# Editing a minibinder against a gammaproteobacterial lysozyme

The binder covers a mixed surface on a lysozyme from Gammaproteobacteria. Exposed backbone and polar side chains offer hydrogen bonds, while a tyrosine, a valine and a tryptophan offer nonpolar patches.

Target sequence: MKHLNSAVKMLAAAGASALIMATAMIKPMEGVQYTPYTDVAGVQTVCYGHTGTDIISDKVYSQAECDELLESDLAAVKRMVDPMIHVDIPETTRAALYSFTFNVGIGSFSRSTLLKLLNKGEWYAACDQLKRWVYAAGKPWKGLMNRRDIERQVCLMQS

Starting binder, 72 residues: RRAFDEPLPDDPEELYRRLGPYLPGVSREQLVALRDSPRHREQLQIFYSFVESGFDGSRRAQRLARAFQRLF

Structure prediction before any mutation:
């Protein structure tokens, strides 16, 4: 994940949308699994963490199919997040919020202090809230600390 | 080398050292029981592969960790 912020910065300079930048962030932080697996709760998962009844259990998915599933899942994130943001924000900030919501879920995003501060116009303080979201299974995880730091840096980018 | 091919440690101390920090409340004995369980070995192997490959910030790793904790 080294230089991920530089890659996002180059995309922003090229005029890339928030969805394009979020995709570039999520892929290296999630990794890809081309063969579906079933978790301990019986939920099938494939590719970049796609779940659903559309998964074909014995199929090996192609990169193109994984990209389509991620695009569809991020489009759903966009549809849920955008109506909650009532202020103008940079596309880089929006991309970081898509990546964050993809990771923690819309429920957490909708109730977050981050969103409240953002809608008050407290842009820097809102982005800084990302540093708090580092817990999984009751413990801070190094991988979440690293991910939130990247998302915070992208959140604070101005293109 | 594929990240998914890193086998679960046979040594209980090594298994616990590698995965225990992600699964507070799961004892060494419980972790060994998961490794040796036909029902859970595959999922534990997948979780181990995510951790060892640097994807311990992924939502999939988080989901697996929570599911393992709920077993106990």
């Amino acid at each position: 994940m080294k230089h991920l912020n530089s890659a996002v910065k180059m995309l922003a300079a090229a005029g890339a949308s928030a969805l394009i930048m979020a995709t570039a962030m999520i892929k290296p932080m999630e990794g890809v699994q081309y063969t579906p697996y079933t978790d301990v709760a019986g939920v099938q998962t494939v590719c970049y963490g796609h779940t659903g009844t559309d998964i074909i259990s014995d199929k090996v998915y192609s990169q193109a199919e994984c990209d389509e599933l991620l695009e569809s899942d991020l489009a759903a994130v966009k549809r849920m997040v955008d109506p909650m943001i009532h202020v103008d924000i940079p596309e880089t900030t929006r991309a970081a919020l898509y990546s964050f919501t993809f990771n923690v879920g819309i429920g957490s995003f909708s109730r977050s202090t981050l969103l409240k501060l953002l809608n008050k116009g407290e842009w820097y303080a809102a982005c800084d809230q990302l540093k708090r979201w580092v817990y999984a299974a009751g413990k801070p995880w190094k991988g979440l600390m690293n991910r939130r730091d990247i998302e915070r840096q992208v959140c604070l980018m101005q293109s | 080398r594929r990240a998914f091919d890193e086998p679960l440690p046979d040594d209980p101390e090594e298994l616990y050292r590698r995965l225990g920090p992600y699964l507070p409340g799961v004892s060494r004995e419980q972790l060994v029981a998961l490794r040796d369980s036909p029902r859970h070995r595959e999922q534990l192997q997948i979780f181990y592969s995510f951790v060892e490959s640097g994807f311990d910030g992924s939502r999939r790793a988080q989901r697996l960790a929570r599911a393992f904790q709920r077993l106990f």

The binder's fourth helix and the loop before it meet target E30, G31, N103 and R147. Its third and fourth helices cover target Y37 and V40, and several of its side chains gather around target W141.

All structures and effects on binding here are computed, not measured. Each variant is made from the parent sequence, meaning the best design so far, and compared with it. Edited positions always belong to the binder.

## F to L at position 4

Binder F4 lies in a loop and makes no lasting contact with the target. With leucine there, the variant ranks higher and becomes the parent sequence. L4 makes no lasting contact either, so the interface does not explain the gain.

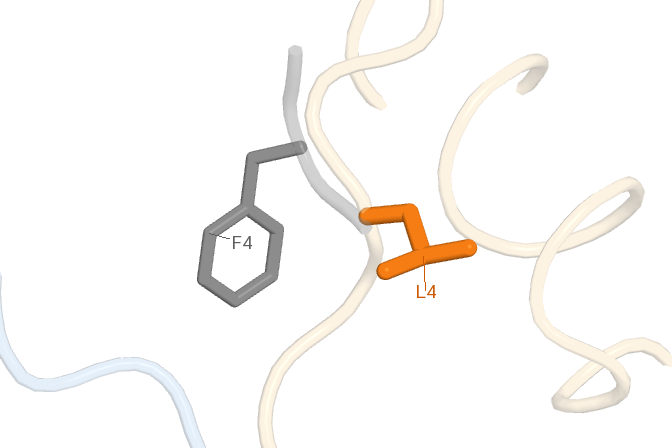
F to L at position 4, with the old binder overlaid on the new pose, the old side chain gray and the new one orange; target residues, blue in other close-ups, are too distant to draw. Dashes in these pictures mark polar contacts in a single prediction; the text goes by what most predictions agree on, which may be fewer bonds.

## F to H at position 55 and G to D at position 57

In the loop before helix 4, F55 rests on target E30 and G31, and the backbone of G57 hydrogen-bonds to target N103 and R147. The variant scores far below the parent sequence and is dropped. It has no reliable modelled pose from which to read contacts. Crowding at 57 or lost nonpolar surface at 55 could be responsible.

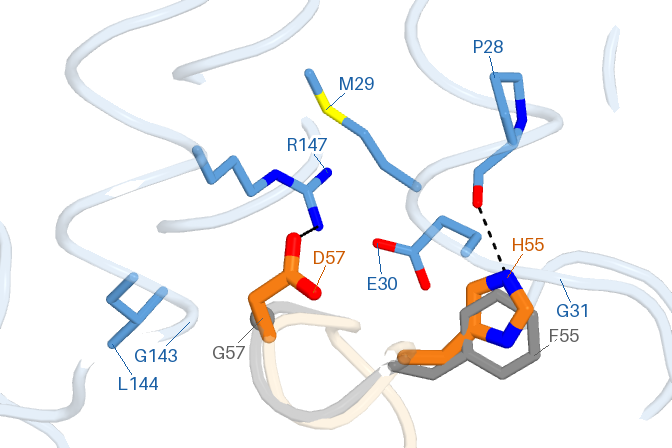
F to H at position 55 and G to D at position 57, near target E30, G31 and R147.

## L to M at position 64

L64, on helix 4, lies against target Y37 and D39. The calculation favors methionine, and the edit is carried forward. M64 keeps only the Y37 contact, while binder Q43 gains a hydrogen bond to the backbone of target D39, and binder F47 and R60 lose contacts. This mixed exchange offers no clear cause.

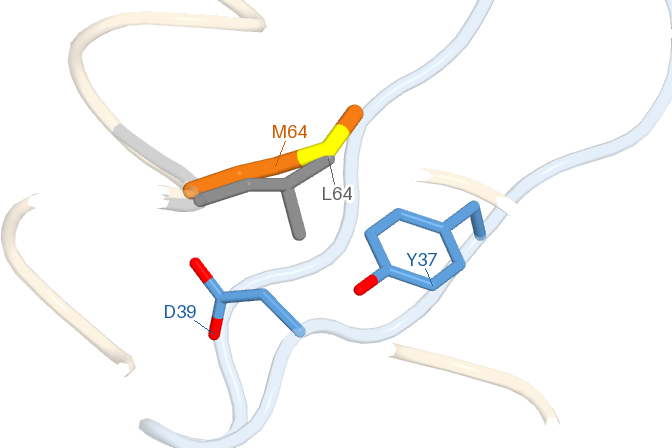
L to M at position 64, beside target Y37 and D39.

## F to L at positions 50 and 55

F50, on helix 3, grazes target E30 and Q33, while F55 covers target E30 and G31. The pair comes out ahead in the prediction, and both leucines join the parent sequence.

L50 has no persistent target contact, and L55 keeps the ring's partners. Binder R60 regains a hydrogen bond to the backbone of target E30 and contact with target G49. Smaller side chains may let this region settle, though neither edit can be credited alone.

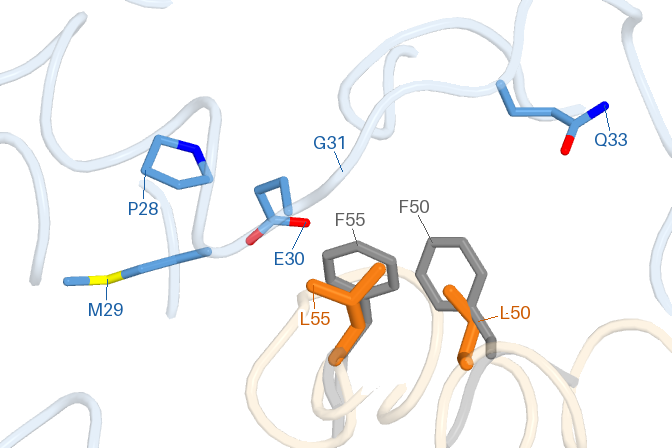
F to L at positions 50 and 55, with target E30, G31 and Q33.

## R to A at position 39

R39 is a loop residue without a stable partner on the target. Predicted affinity is essentially unchanged, so the parent sequence stays. A39 also lacks a partner, which suggests that this side chain matters little to the interface.

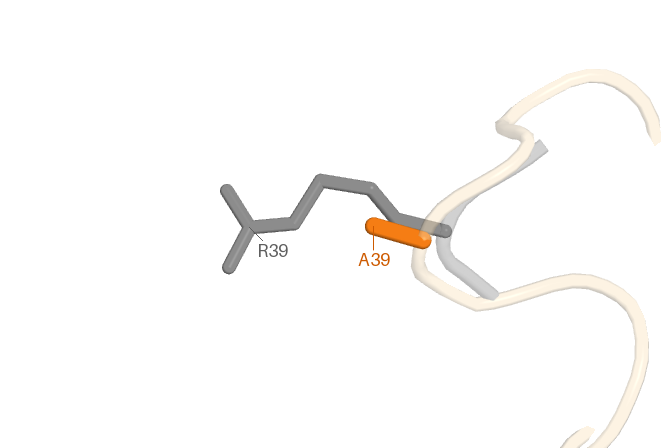
R to A at position 39, with no target residue near enough to show.

## G to I at position 57

G57 bonds to target N103 and R147 through its backbone. Isoleucine ranks lower and is not kept. I57 touches target M1, M29, G143 and R147 and retains the bond to R147, but loses the one to N103. A bulky, branched side chain probably shifts the loop, so added contact need not help.

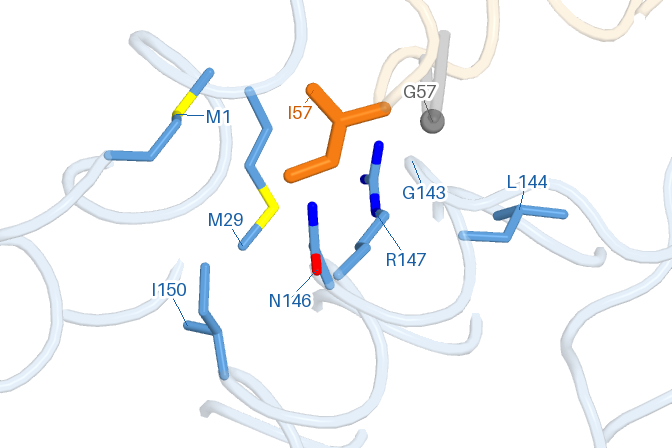
G to I at position 57, among target M1, M29, G143 and R147.

## I to L at position 46 and D to H at position 56

I46, on helix 3, leans on target Y37, and loop residue D56 hydrogen-bonds to the backbone of target G143. The calculation disfavors this variant, and it is set aside.

Both interactions survive, and H56 also lies against target W141, K142 and G143. Binder A61, however, loses target W141. The histidine may disturb the fit there, but the new shape at 46 could also contribute.

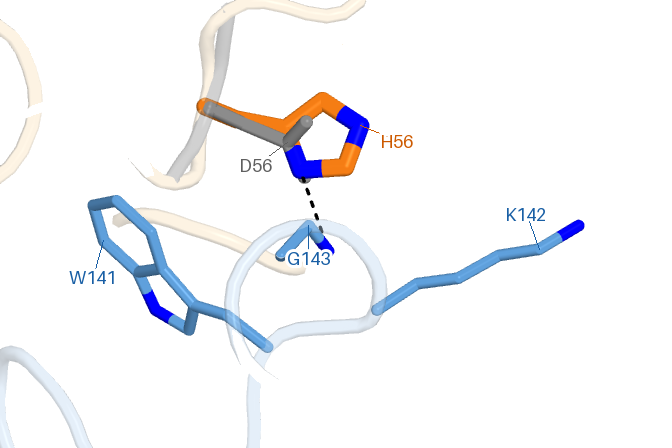
D to H at position 56, beside target W141, K142 and G143.

## Y to L at position 22 and A to R at position 67

Y22, on helix 1, contacts target W141, and A67, on helix 4, skims target D39, V40 and A41. Predicted affinity falls sharply, and neither edit is retained.

L22 still meets W141, and R67 forms a salt bridge with D39. Elsewhere, binder L55, A61 and Q62 lose their interactions with target E30, W141 and N103, respectively. Accommodating the edits may pull the central interface out of alignment, at a cost the salt bridge cannot repay.

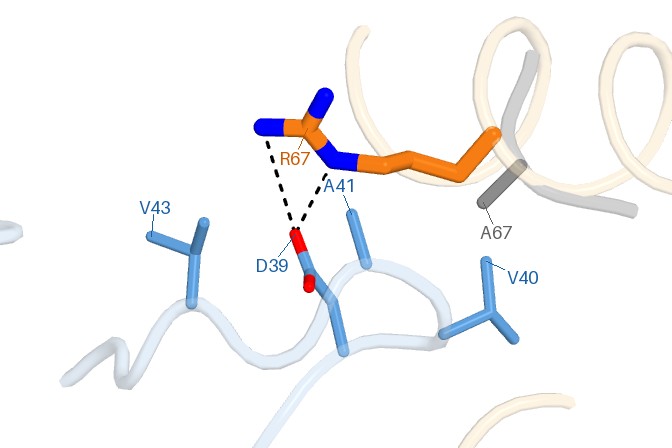
A to R at position 67, with target D39, V40 and A41.

## D to A at position 56 and R to M at position 60

D56 bonds to the target backbone at G143. R60, on helix 4, does so at E30 and also lies along target Y37, T45 and G49. This variant comes out far behind in the prediction and is discarded.

A56 only brushes G143, while M60 touches target Q33, Y37 and T45. Neither new side chain can replace the hydrogen bond of the old one, a likely reason for their joint cost.

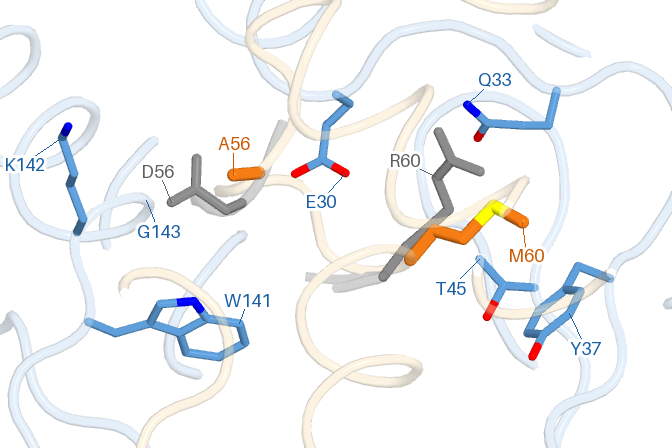
D to A at position 56 and R to M at position 60, with target E30, Y37, T45 and G143.

## F to L at position 68

F68, on helix 4, sits against target V40. The variant scores about level with the parent sequence, which keeps phenylalanine. L68 scarcely reaches V40, and binder M64 picks up target D39. The large ring appears dispensable.

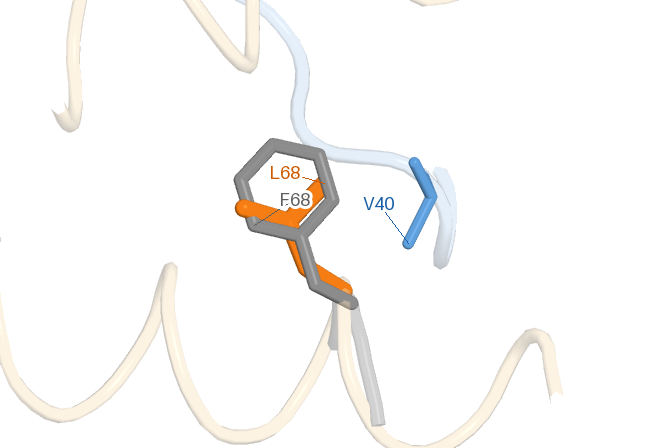
F to L at position 68, next to target V40.

## Y to F at position 22

Y22 rests on target W141, and this edit removes its hydroxyl. The ranking hardly moves, and tyrosine stays. F22 holds the same contact, so the hydroxyl probably adds little. Binder A61 loses W141 here too, a warning against blaming earlier declines on that loss alone.

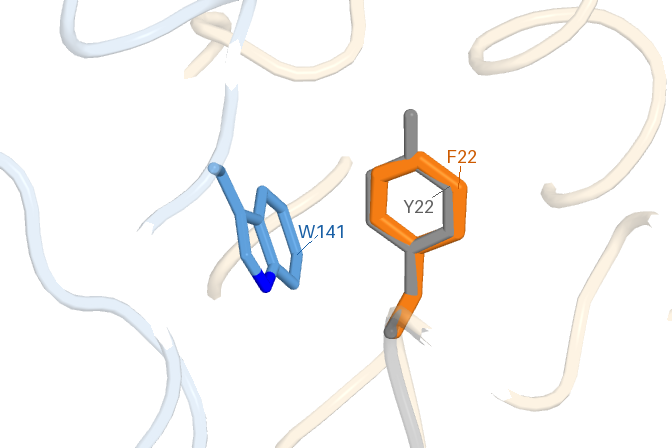
Y to F at position 22, against target W141.

## P to V at position 24 and R to L at position 63

Loop residue P24 touches target K139, while R63, on helix 4, has glancing contact with target G49 and T51. The variant scores below the parent sequence and is dropped.

V24 meets target G138 and K139, and L63 grazes target D39 and T51. These contacts do not explain the decline, which might reflect the loss of proline's rigidity or arginine's charge.

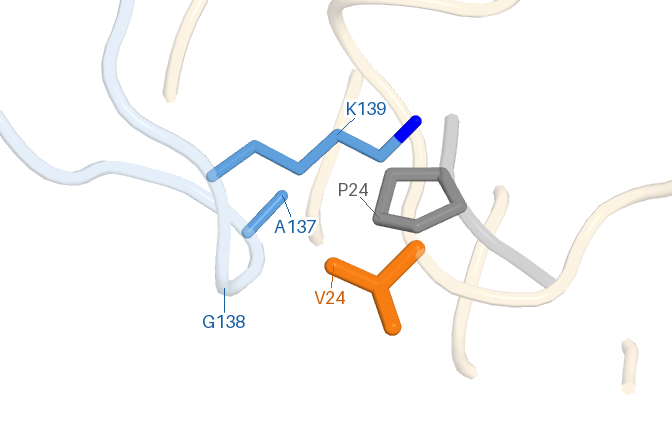
P to V at position 24, near target A137, G138 and K139.

## Y to W at position 22 and Q to S at position 62

Y22 contacts target W141. Q62, on helix 4, hydrogen-bonds to target N103 and fits against target A136, W141 and L144. Together the edits rank lower, leaving the parent sequence as it was.

W22 keeps its partner, but S62 loses the hydrogen bond and hardly reaches the other residues. Serine is probably too short, although its effect is not isolated.

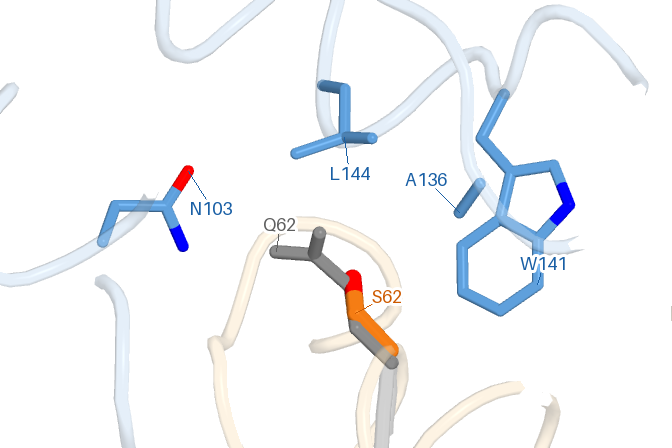
Q to S at position 62, with target N103, A136, W141 and L144.

## I to N at position 46 and A to G at position 65

I46 covers target Y37, and A65, on helix 4, sets its methyl group against target W141. The calculation strongly disfavors the pair, and neither is kept.

Both contacts become faint, and binder A61 and Q62 also lose W141. Reduced nonpolar cover on the aromatic rings is a plausible cause, and glycine may also loosen the helix.

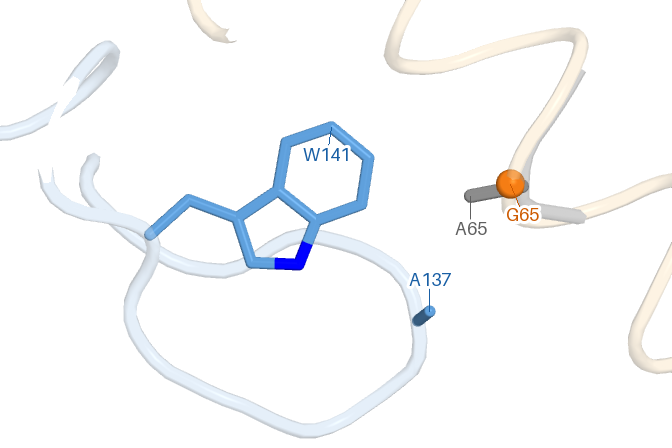
A to G at position 65, beside target A137 and W141.

## Q to R at position 62

Q62 combines its bond to target N103 with contacts on target A136, W141 and L144. With arginine, predicted affinity falls, so glutamine remains.

R62 bonds to the backbone of N103 and touches target V104 and L144, but leaves A136 and W141 and approaches the positive charge of target R148. Poorer fit and repulsion may both count. Taken with the serine variant, this suggests that the site suits a neutral side chain of glutamine's length.

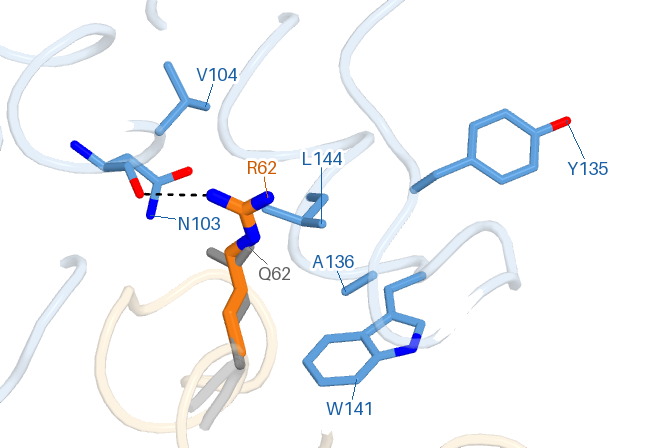
Q to R at position 62, among target N103, V104, W141 and L144.

## G to S at position 57 and M to L at position 64

G57 makes backbone hydrogen bonds to target N103 and R147, and M64 rests on target Y37. The variant scores above the parent sequence and replaces it.

S57 preserves both bonds, adds a side-chain hydrogen bond to R147, and nestles against target G143, L144 and R147. L64 keeps Y37. Serine seems small enough to fit where isoleucine disturbs the loop. It is the likelier source of the gain, since methionine earlier outranks leucine at 64, but it is not tested alone.

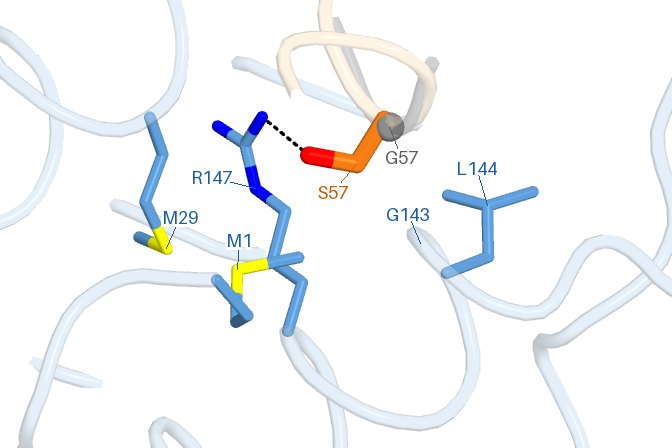
G to S at position 57, with target G143, L144 and R147.

## The resulting design

That last variant is the best overall and ranks far above the start. It carries F to L at positions 4, 50 and 55 and G to S at position 57, with position 64 back at its original leucine.

Final sequence: RRALDEPLPDDPEELYRRLGPYLPGVSREQLVALRDSPRHREQLQIFYSLVESGLDSSRRAQRLARAFQRLF

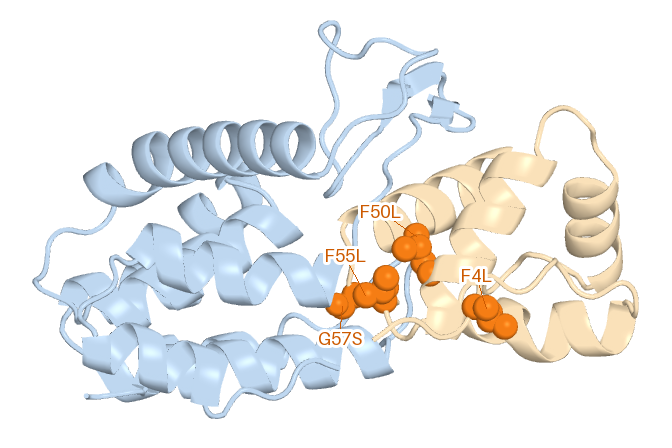
The whole final complex, with the target pale blue, the binder pale orange and side chains that differ from the start as orange spheres.

## What this target wants from a binder

The predictions favor a closely fitted, hydrogen-bonding segment at binder positions 55 to 62. Leucine suits 55, and a small residue such as serine suits 57, facing target N103 and R147. Binder D56 and R60, tested together, appear worth keeping for their bonds to the target backbone. Binder R59 bonds similarly but is untested. At 62, glutamine is preferred.

Around this segment, the favored designs keep nonpolar contact from binder 46 and 64 to target Y37, and from an aromatic ring at 22 and alanine at 65 to target W141. Binder 39 tolerates alanine, and 68 tolerates leucine.

The calculations argue against isoleucine at 57 and arginine at 62. Paired edits also caution against aspartate at 57, stripping hydrogen-bonding groups from 56 and 60, uncovering the target's aromatic rings, or gaining a peripheral salt bridge at the expense of central contacts.